The target is a helix-turn-helix protein from Bacteroidota.

Target sequence: MDRLQNRSGVLQAVIDDIHQSNGQLSISKLAERNSISIRQLERNFKTHVGITPKEYSNIVRFQNALAAIKSPDMKRSLLDIAFEYGYYDHSHLTNEIKRNTGLSPSQL

Starting nanobody, numbered sequentially along the chain: EVQLVESGGGLVKPGGSLRLSCAASGFRLEYYTMAWFRQAPGKEREFVSAINSDDDTEYADSVKGRFTISRDNAKNSLYLQMNSLRAEDTAVYYCAATPPDVDPDLPGDWRVWGQGTLVTVSS

Computed backbone of the complex, before any changes:
Amino acid sequence: MDRLQNRSGVLQAVIDDIHQSNGQLSISKLAERNSISIRQLERNFKTHVGITPKEYSNIVRFQNALAAIKSPDMKRSLLDIAFEYGYYDHSHLTNEIKRNTGLSPSQL
Amino acid sequence: EVQLVESGGGLVKPGGSLRLSCAASGFRLEYYTMAWFRQAPGKEREFVSAINSDDDTEYADSVKGRFTISRDNAKNSLYLQMNSLRAEDTAVYYCAATPPDVDPDLPGDWRVWGQGTLVTVSS
Repeated sequence: MDRLQNRSGVLQAVIDDIHQSNGQLSISKLAERNSISIRQLERNFKTHVGITPKEYSNIVRFQNALAAIKSPDMKRSLLDIAFEYGYYDHSHLTNEIKRNTGLSPSQL
Repeated sequence: EVQLVESGGGLVKPGGSLRLSCAASGFRLEYYTMAWFRQAPGKEREFVSAINSDDDTEYADSVKGRFTISRDNAKNSLYLQMNSLRAEDTAVYYCAATPPDVDPDLPGDWRVWGQGTLVTVSS
């Protein structure tokens, strides 16, 4: 099998793992699970995706957290949502929302 | 709802063993840094052991070689195997969790705590 084709298949497997974990797997674990070095993983993302695997993971994590905020459960506070999706606290998530949308959570 | 619930505490003689469990709900503990802390009567809460999302472990010097932290991701549970127990191990043991972006060595940065389980080591 061609190394380029094998690396493309590995890159897709890593992307699938990121989405299935809601962006919460560490870069170390992503590399380990897919039998690729961290350096190769970073290189493949830079070349084919244009951002780092960490940046991609953070986007996926944010997208899932935002979807949860927009479909609120009466039992889930913003603090619970922030923790469920791997943010330190609701301030961390609030800052990410502001940075990416220009809005506060209450304006969503 | 995000929760941690400890179990497995009890009365044990010096030199004995106990296995503590901590069941997590509302998040997948495999993505988090998980820890055990303990608090003896009249003392401050102290670090016992931690395991991060990369399965790296850390132990307080006082428990190294006697205690083993582990987790079962399928059961979403954290464990502490305590061997060669001593009277000084008597305490309420707490399970705690924090996201991996947080330095586990900083006190007060742990976001989620269980209610605790009492371990008594006595003759």

All structures and binding outcomes here are computational predictions, not laboratory measurements.

## Variant 1: Y32P

The starting nanobody is our first template, the design to beat. Its CDR1 residue Tyr32 rests against the target's Phe83 and Gly86, and hydrogen-bonds to Gln24 and the backbone of Phe83, Glu84 and Gly86.

With proline here, affinity probably sinks below the template's. No reliable binding pose emerges, but proline likely cannot cover the surface that the aromatic ring did, and it may bend the loop.

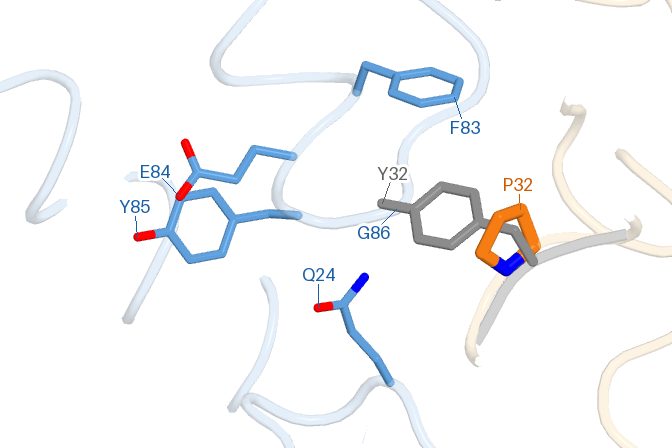
Y32P overlaid on the template's pose near target Gln24, Phe83 and Gly86, with the old side chain gray, the new one orange and target residues blue. Here and below, any dashes link polar atoms that lie close in one sampled model; the text counts only contacts that most of the models share.

## Variant 2: Y32P+D109N

The same replacement of Tyr32 now comes with a CDR3 mutation that neutralizes Asp109, a residue that only grazes the target's Tyr88.

When both mutations are made, predicted affinity slips. The binder's placement is again uncertain, and the simplest reading is that Asn109 cannot make up for the missing aromatic ring.

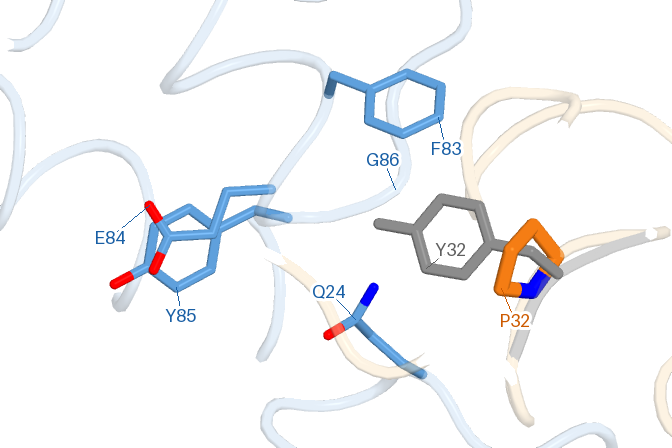
Y32P from the double variant, overlaid on the template's pose beside target Gln24 and Phe83 through Gly86.

## Variant 3: Y31G

Next door in CDR1, Tyr31 lies against the target's Ser21, Gln24 and Leu25. Glycine removes its side chain entirely.

Y31G is predicted to be highly detrimental to binding, and it yields no dependable pose. The likely costs are lost packing and a floppier loop.

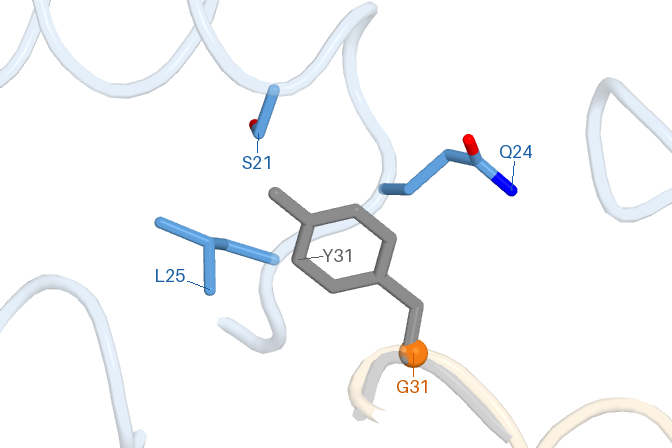
Y31G superimposed on the template's pose, with target Ser21, Gln24 and Leu25.

## Variant 4: D54G

In CDR2, Asp54 forms a hydrogen bond with the target's Ser26. This variant trims it to glycine.

Taken alone, D54G may well bind less tightly than the template. The modelled complex is too uncertain to read contacts from, but glycine has no side chain to accept a bond from the serine hydroxyl, which could explain the drop.

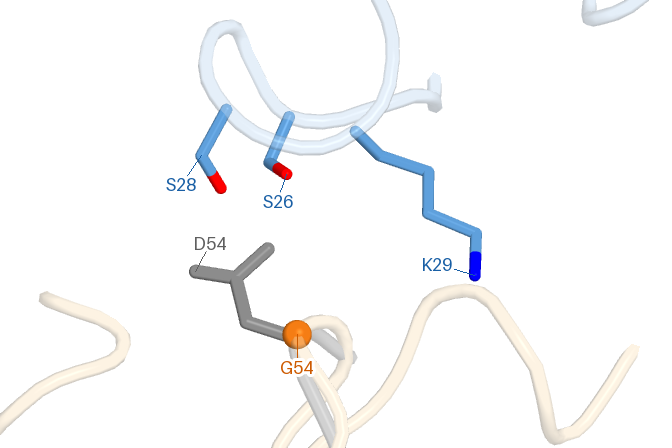
D54G beside target Ser26, Ser28 and Lys29.

## Variant 5: D54Q

Asp54, the partner of the target's Ser26, now becomes glutamine, which is polar, uncharged and one carbon longer.

This variant's affinity probably falls far below the template's, and no convincing pose is found. Together with the glycine result, this suggests that the site prefers a short, negatively charged group, perhaps helped by the target's nearby Lys29.

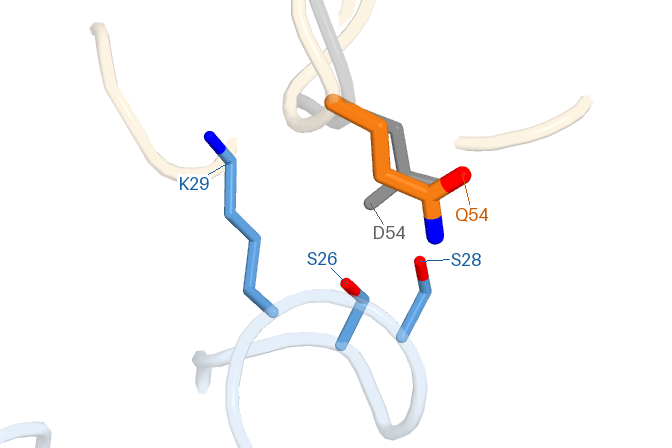
D54Q overlaid on the template's pose near target Ser26, Ser28 and Lys29.

## Variant 6: Y32F

Phenylalanine keeps the ring of the binder's Tyr32 and drops its hydroxyl. The tyrosine contacts the target's Phe83 and Gly86 and hydrogen-bonds to Gln24 and nearby backbone.

With Y32F, predicted affinity climbs, and this variant becomes the template. The hydrogen bonds vanish, while Phe32 nestles against the target's Phe83, Glu84 and Gly86. The ring, which proline lacks, appears to be what matters. A buried hydroxyl must give up its bonds to water, and its new ones may not repay that cost.

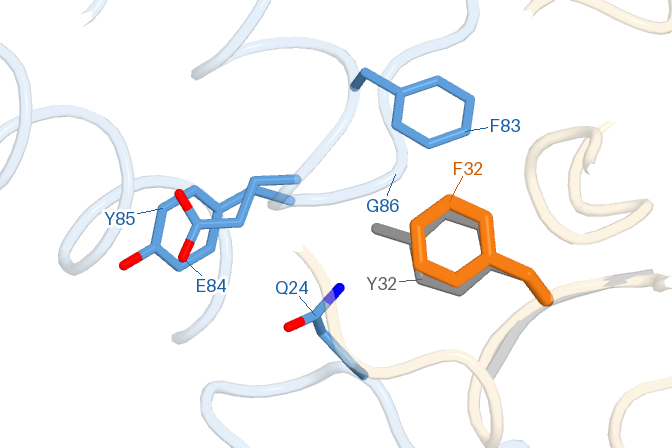
Y32F among target Gln24, Phe83, Glu84 and Gly86.

## Variant 7: P99L

In CDR3, Pro99 sits against the target's Phe83 and Gly86. Leucine is also nonpolar, but larger and more flexible.

P99L is predicted to be very harmful to binding, leaving the nanobody without a well-defined pose. Proline may both fix the loop's shape and fit a space too tight for leucine.

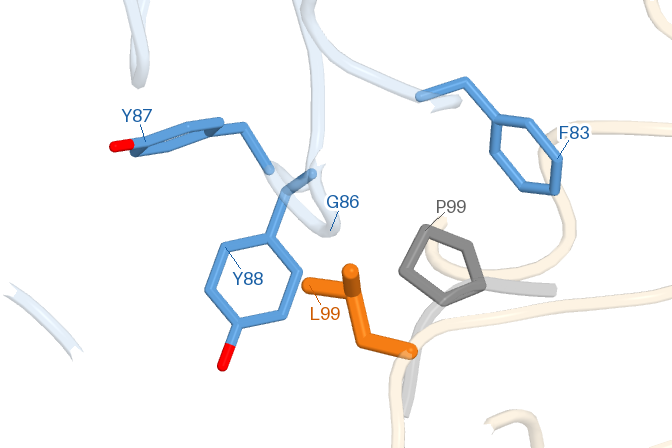
P99L with target Phe83, Gly86, Tyr87 and Tyr88.

## Variant 8: R111L

The binder's Arg111, also in CDR3, leans on the target's Phe83 and hydrogen-bonds to the backbone of Tyr88. Here it becomes leucine.

This variant may well bind far less tightly than the template. Its contacts cannot be assigned with confidence, but leucine lacks arginine's reach and hydrogen-bonding tip, and both plausibly matter.

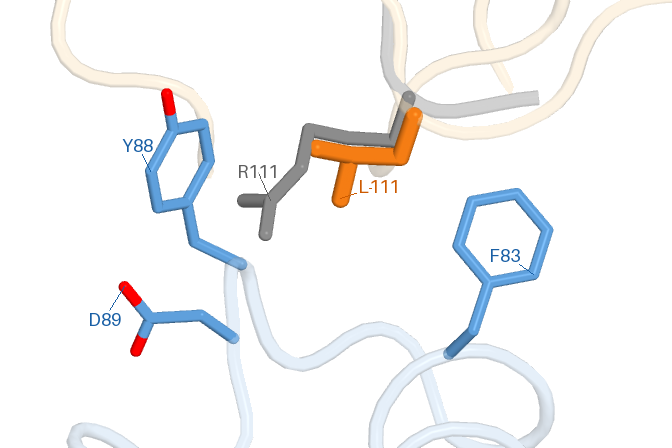
R111L near target Phe83, Tyr88 and Asp89.

## Variant 9: T98V+G108E

Two CDR3 residues change together: Thr98, which just brushes the target's Phe83, and Gly108, which has no consistent target contact.

The pair probably raises affinity above the template's, and both mutations carry forward. Val98 packs against the target's Tyr88, as the binder's Pro99 now does too, while Glu108 finds no steady partner. Swapping threonine's hydroxyl for a methyl would suit an aromatic neighbor, although the gain cannot be assigned to either mutation alone.

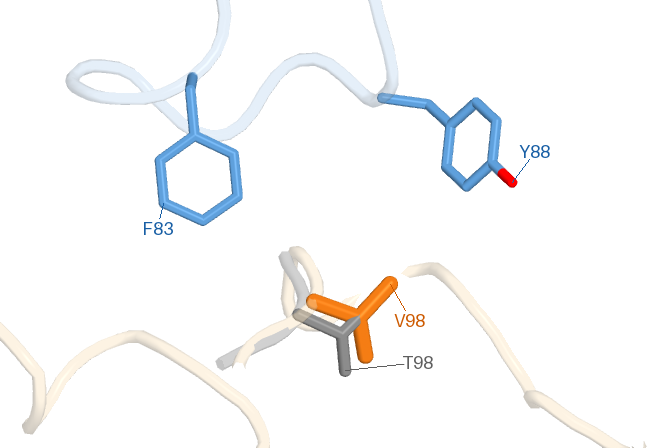
T98V beside target Phe83 and Tyr88.

## Variant 10: V98S

The binder's new Val98, in contact with the target's Tyr88, is exchanged for a small, polar serine.

Where V98S is made, modelled affinity drops. Ser98 keeps no stable contact with the target, supporting the idea that nonpolar bulk is useful at this position.

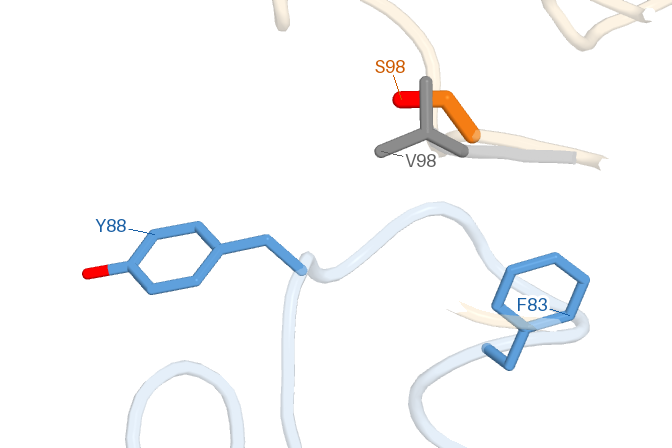
V98S beside target Phe83 and Tyr88.

## Variant 11: Y31L+D109N

Leucine replaces the binder's Tyr31, which covers the target's Ser21, Gln24 and Leu25. Asparagine replaces Asp109, which in this template makes a backbone hydrogen bond to the target's Tyr88.

The combination is predicted to be strongly detrimental to binding. Leu31 reaches Gln24 and Leu25 but misses Ser21, and Asn109 only skims Tyr88. The binder's Phe32 and Arg111 also lose their packing against target Gly86 and Phe83, respectively. A new hydrogen bond from binder Asp54 to target Ser28 apparently cannot offset this wider loosening.

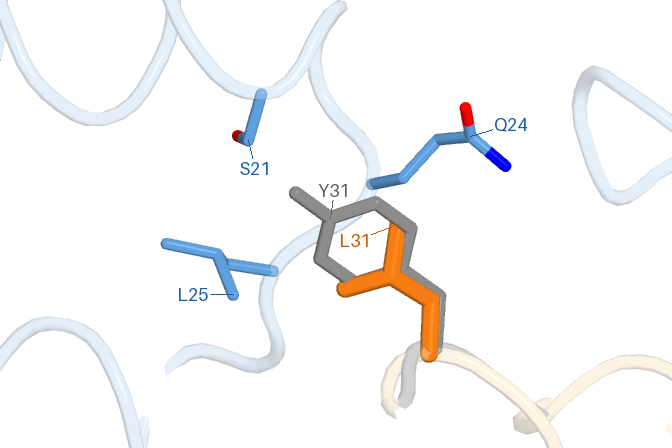
Y31L with target Ser21, Gln24 and Leu25.

## Variant 12: Y31T+R111W

Tyr31, over the target's Ser21, Gln24 and Leu25, shrinks to threonine. Arg111, which now touches the target's Phe83 and Tyr88 and bonds to the latter's backbone, becomes tryptophan.

This variant may well bind much more weakly than the template, and it gives no trustworthy pose. Threonine probably covers too little surface, while rigid tryptophan may be unable to mimic arginine. Either or both could be responsible.

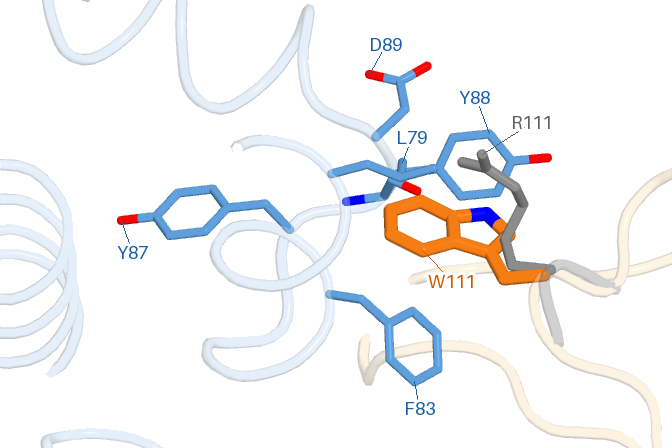
R111W overlaid on the template's pose near target Leu79, Phe83 and Tyr88.

## Variant 13: F32Y+V98T

Two binder residues revert to their starting identities: Phe32, which contacts the target's Phe83 and Gly86, and Val98, which contacts Tyr88.

Affinity probably falls below the template's. Tyr32 regains its hydrogen bonds and packs against Phe83 but not Gly86, while Thr98 makes only glancing contact with Phe83 and Tyr88. This patch seems to reward close nonpolar packing over added hydroxyls.

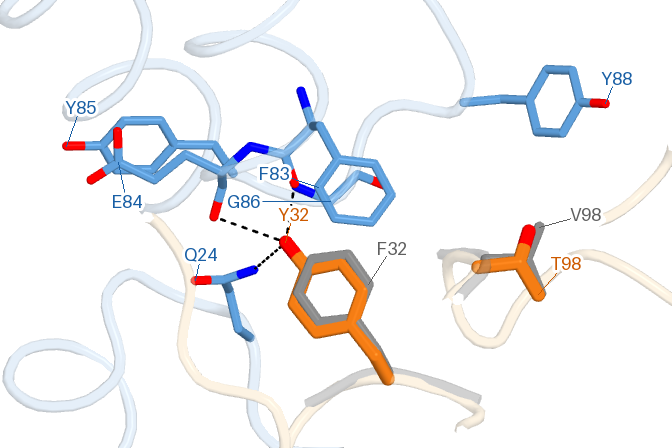
F32Y+V98T with target Gln24, Phe83, Gly86 and Tyr88.

## Variant 14: R111T

A short threonine takes the place of the binder's Arg111, which spans the target's Phe83 and Tyr88.

With this mutation, computed affinity slips. Thr111 still touches Phe83, but both the packing and the backbone hydrogen bond with Tyr88 are gone, and the binder's Pro99 loses Tyr88 too. As with leucine, insufficient reach is a likely cause.

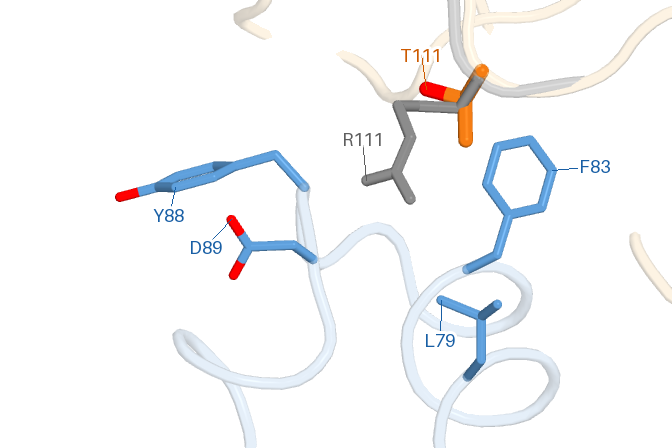
R111T near target Leu79, Phe83, Tyr88 and Asp89.

## Variant 15: N52D+S53N

Back in CDR2, Asn52 has no lasting target contact, and Ser53 lightly touches the target's Ser26 and Lys29. They become aspartate and asparagine.

The pair is predicted to be beneficial for binding and joins the template. The contacts are essentially unchanged, so they do not explain the gain. A better-organized loop or extra negative charge near Lys29 is possible, but speculative.

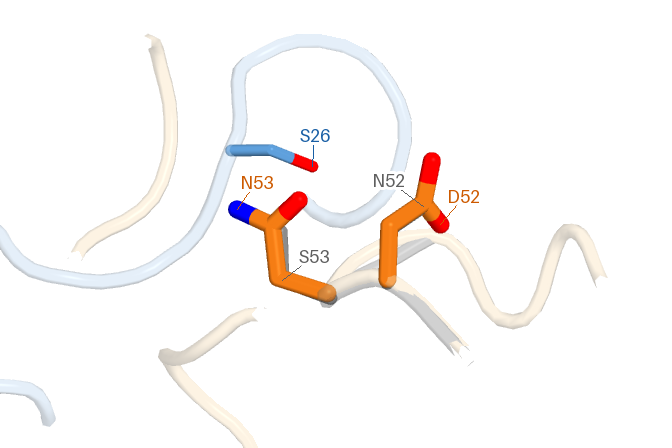
N52D+S53N beside target Ser26.

## Variant 16: D101G+L106I

In CDR3, Asp101 forms a salt bridge with the target's Lys54, having paired with Arg61 in the starting model. It becomes glycine, while Leu106, which has no regular target partner, becomes isoleucine.

This variant may well hold the target less tightly than the template does. The salt bridge disappears, along with the bond from binder Arg111 to the backbone of target Tyr88. Losing the charge is the likelier cause, though L106I is not tested separately.

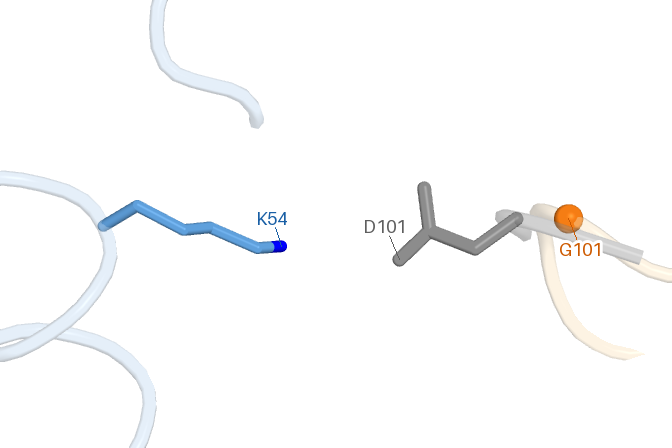
D101G beside target Lys54.

## Variant 17: A97T+D101L

Here Asp101, paired with the target's Lys54, becomes leucine. Ala97, a CDR3 residue in faint contact with the target's Phe83, becomes threonine.

Affinity probably sinks far below the template's, with no clear pose to inspect. Leucine cannot form the salt bridge, and a branched threonine may crowd the base of the loop.

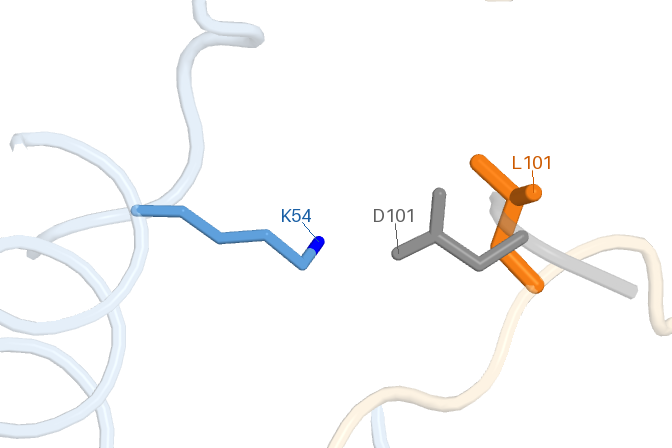
D101L superimposed on the template's pose, with target Lys54.

## Variant 18: A97F+P99L

The binder's Ala97, at the fringe of target Phe83, grows to phenylalanine. Leucine replaces Pro99, which now lies against the target's Phe83, Gly86 and Tyr88.

With both mutations, predicted affinity plunges and the pose becomes unreliable. P99L was very damaging alone in an earlier template, so it may be explanation enough. The effect of Phe97 remains unknown.

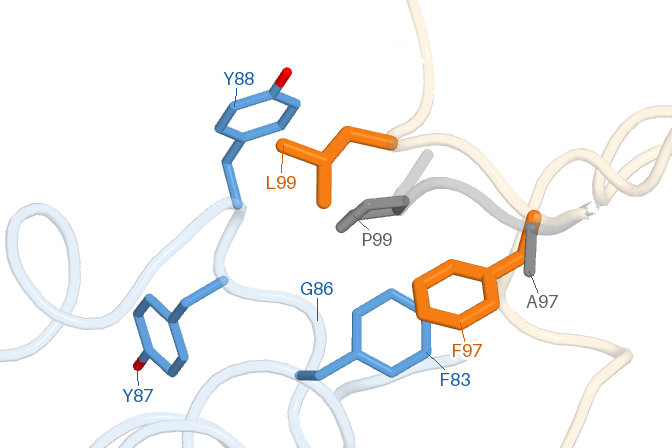
A97F+P99L overlaid on the template's pose near target Phe83, Gly86, Tyr87 and Tyr88.

## Variant 19: P99F

This mutation puts an aromatic ring where the binder's Pro99 meets the target's Phe83, Gly86 and Tyr88.

P99F is predicted to be severely detrimental to binding, and no credible pose results. Aromatic neighbors do not guarantee room for another ring. Like leucine, phenylalanine probably overfills the site and gives up proline's restraint on the backbone.

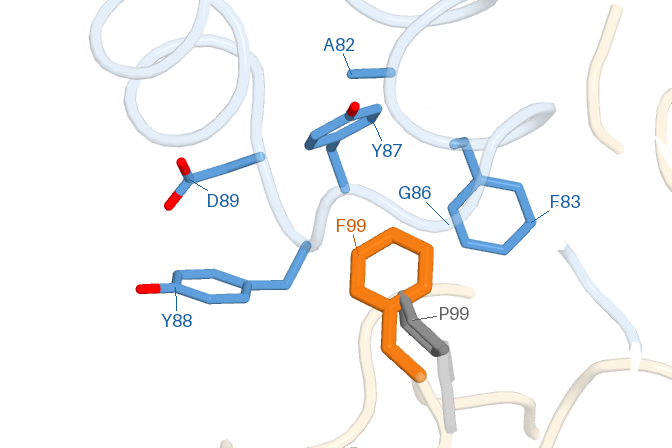
P99F among target Phe83, Gly86, Tyr87 and Tyr88.

## What the predictions favor

The best design is variant 15, which carries Y32F+N52D+S53N+T98V+G108E. It is predicted to bind far better than the starting nanobody, with moderate confidence in the modelled interface.

Final sequence: EVQLVESGGGLVKPGGSLRLSCAASGFRLEYFTMAWFRQAPGKEREFVSAIDNDDDTEYADSVKGRFTISRDNAKNSLYLQMNSLRAEDTAVYYCAAVPPDVDPDLPEDWRVWGQGTLVTVSS

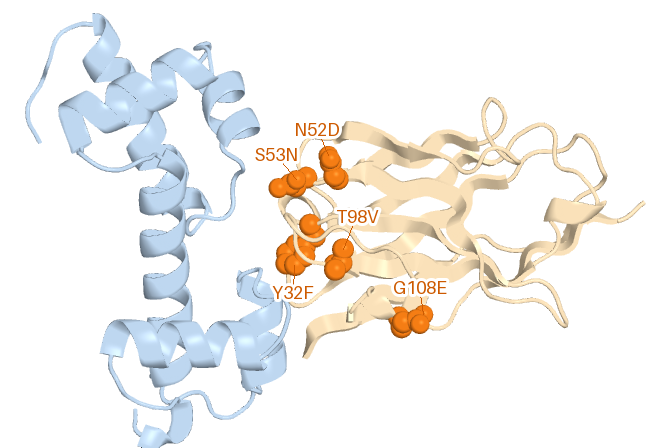
The final complex, with the target pale blue, the binder pale orange and side chains that differ from the start as orange spheres.

The predictions favor close packing around the target's Phe83, Gly86 and Tyr88. On the binder, that means phenylalanine at 32, a nonpolar valine at 98, a compact proline at 99, and an arginine at 111 long enough to reach the Tyr88 backbone. The binder's Val2, Phe27, Val102 and Val112 also line this patch but are never varied.

Around that core, the favored binder keeps a broad aromatic side chain at 31 to cover the target's Ser21, Gln24 and Leu25. It also keeps aspartates at 54 and 101 for the target's Ser26 and Lys54, while the untested Asp55 pairs with target Lys29. Binder Asp52 and Asn53 are favored as a pair, and the separate value of Glu108 is unknown.

The models argue against proline at 32, hydroxyl-bearing side chains at 32 and 98, extra bulk at 99, shorter side chains at 31 or 111, and removing the acidic contacts.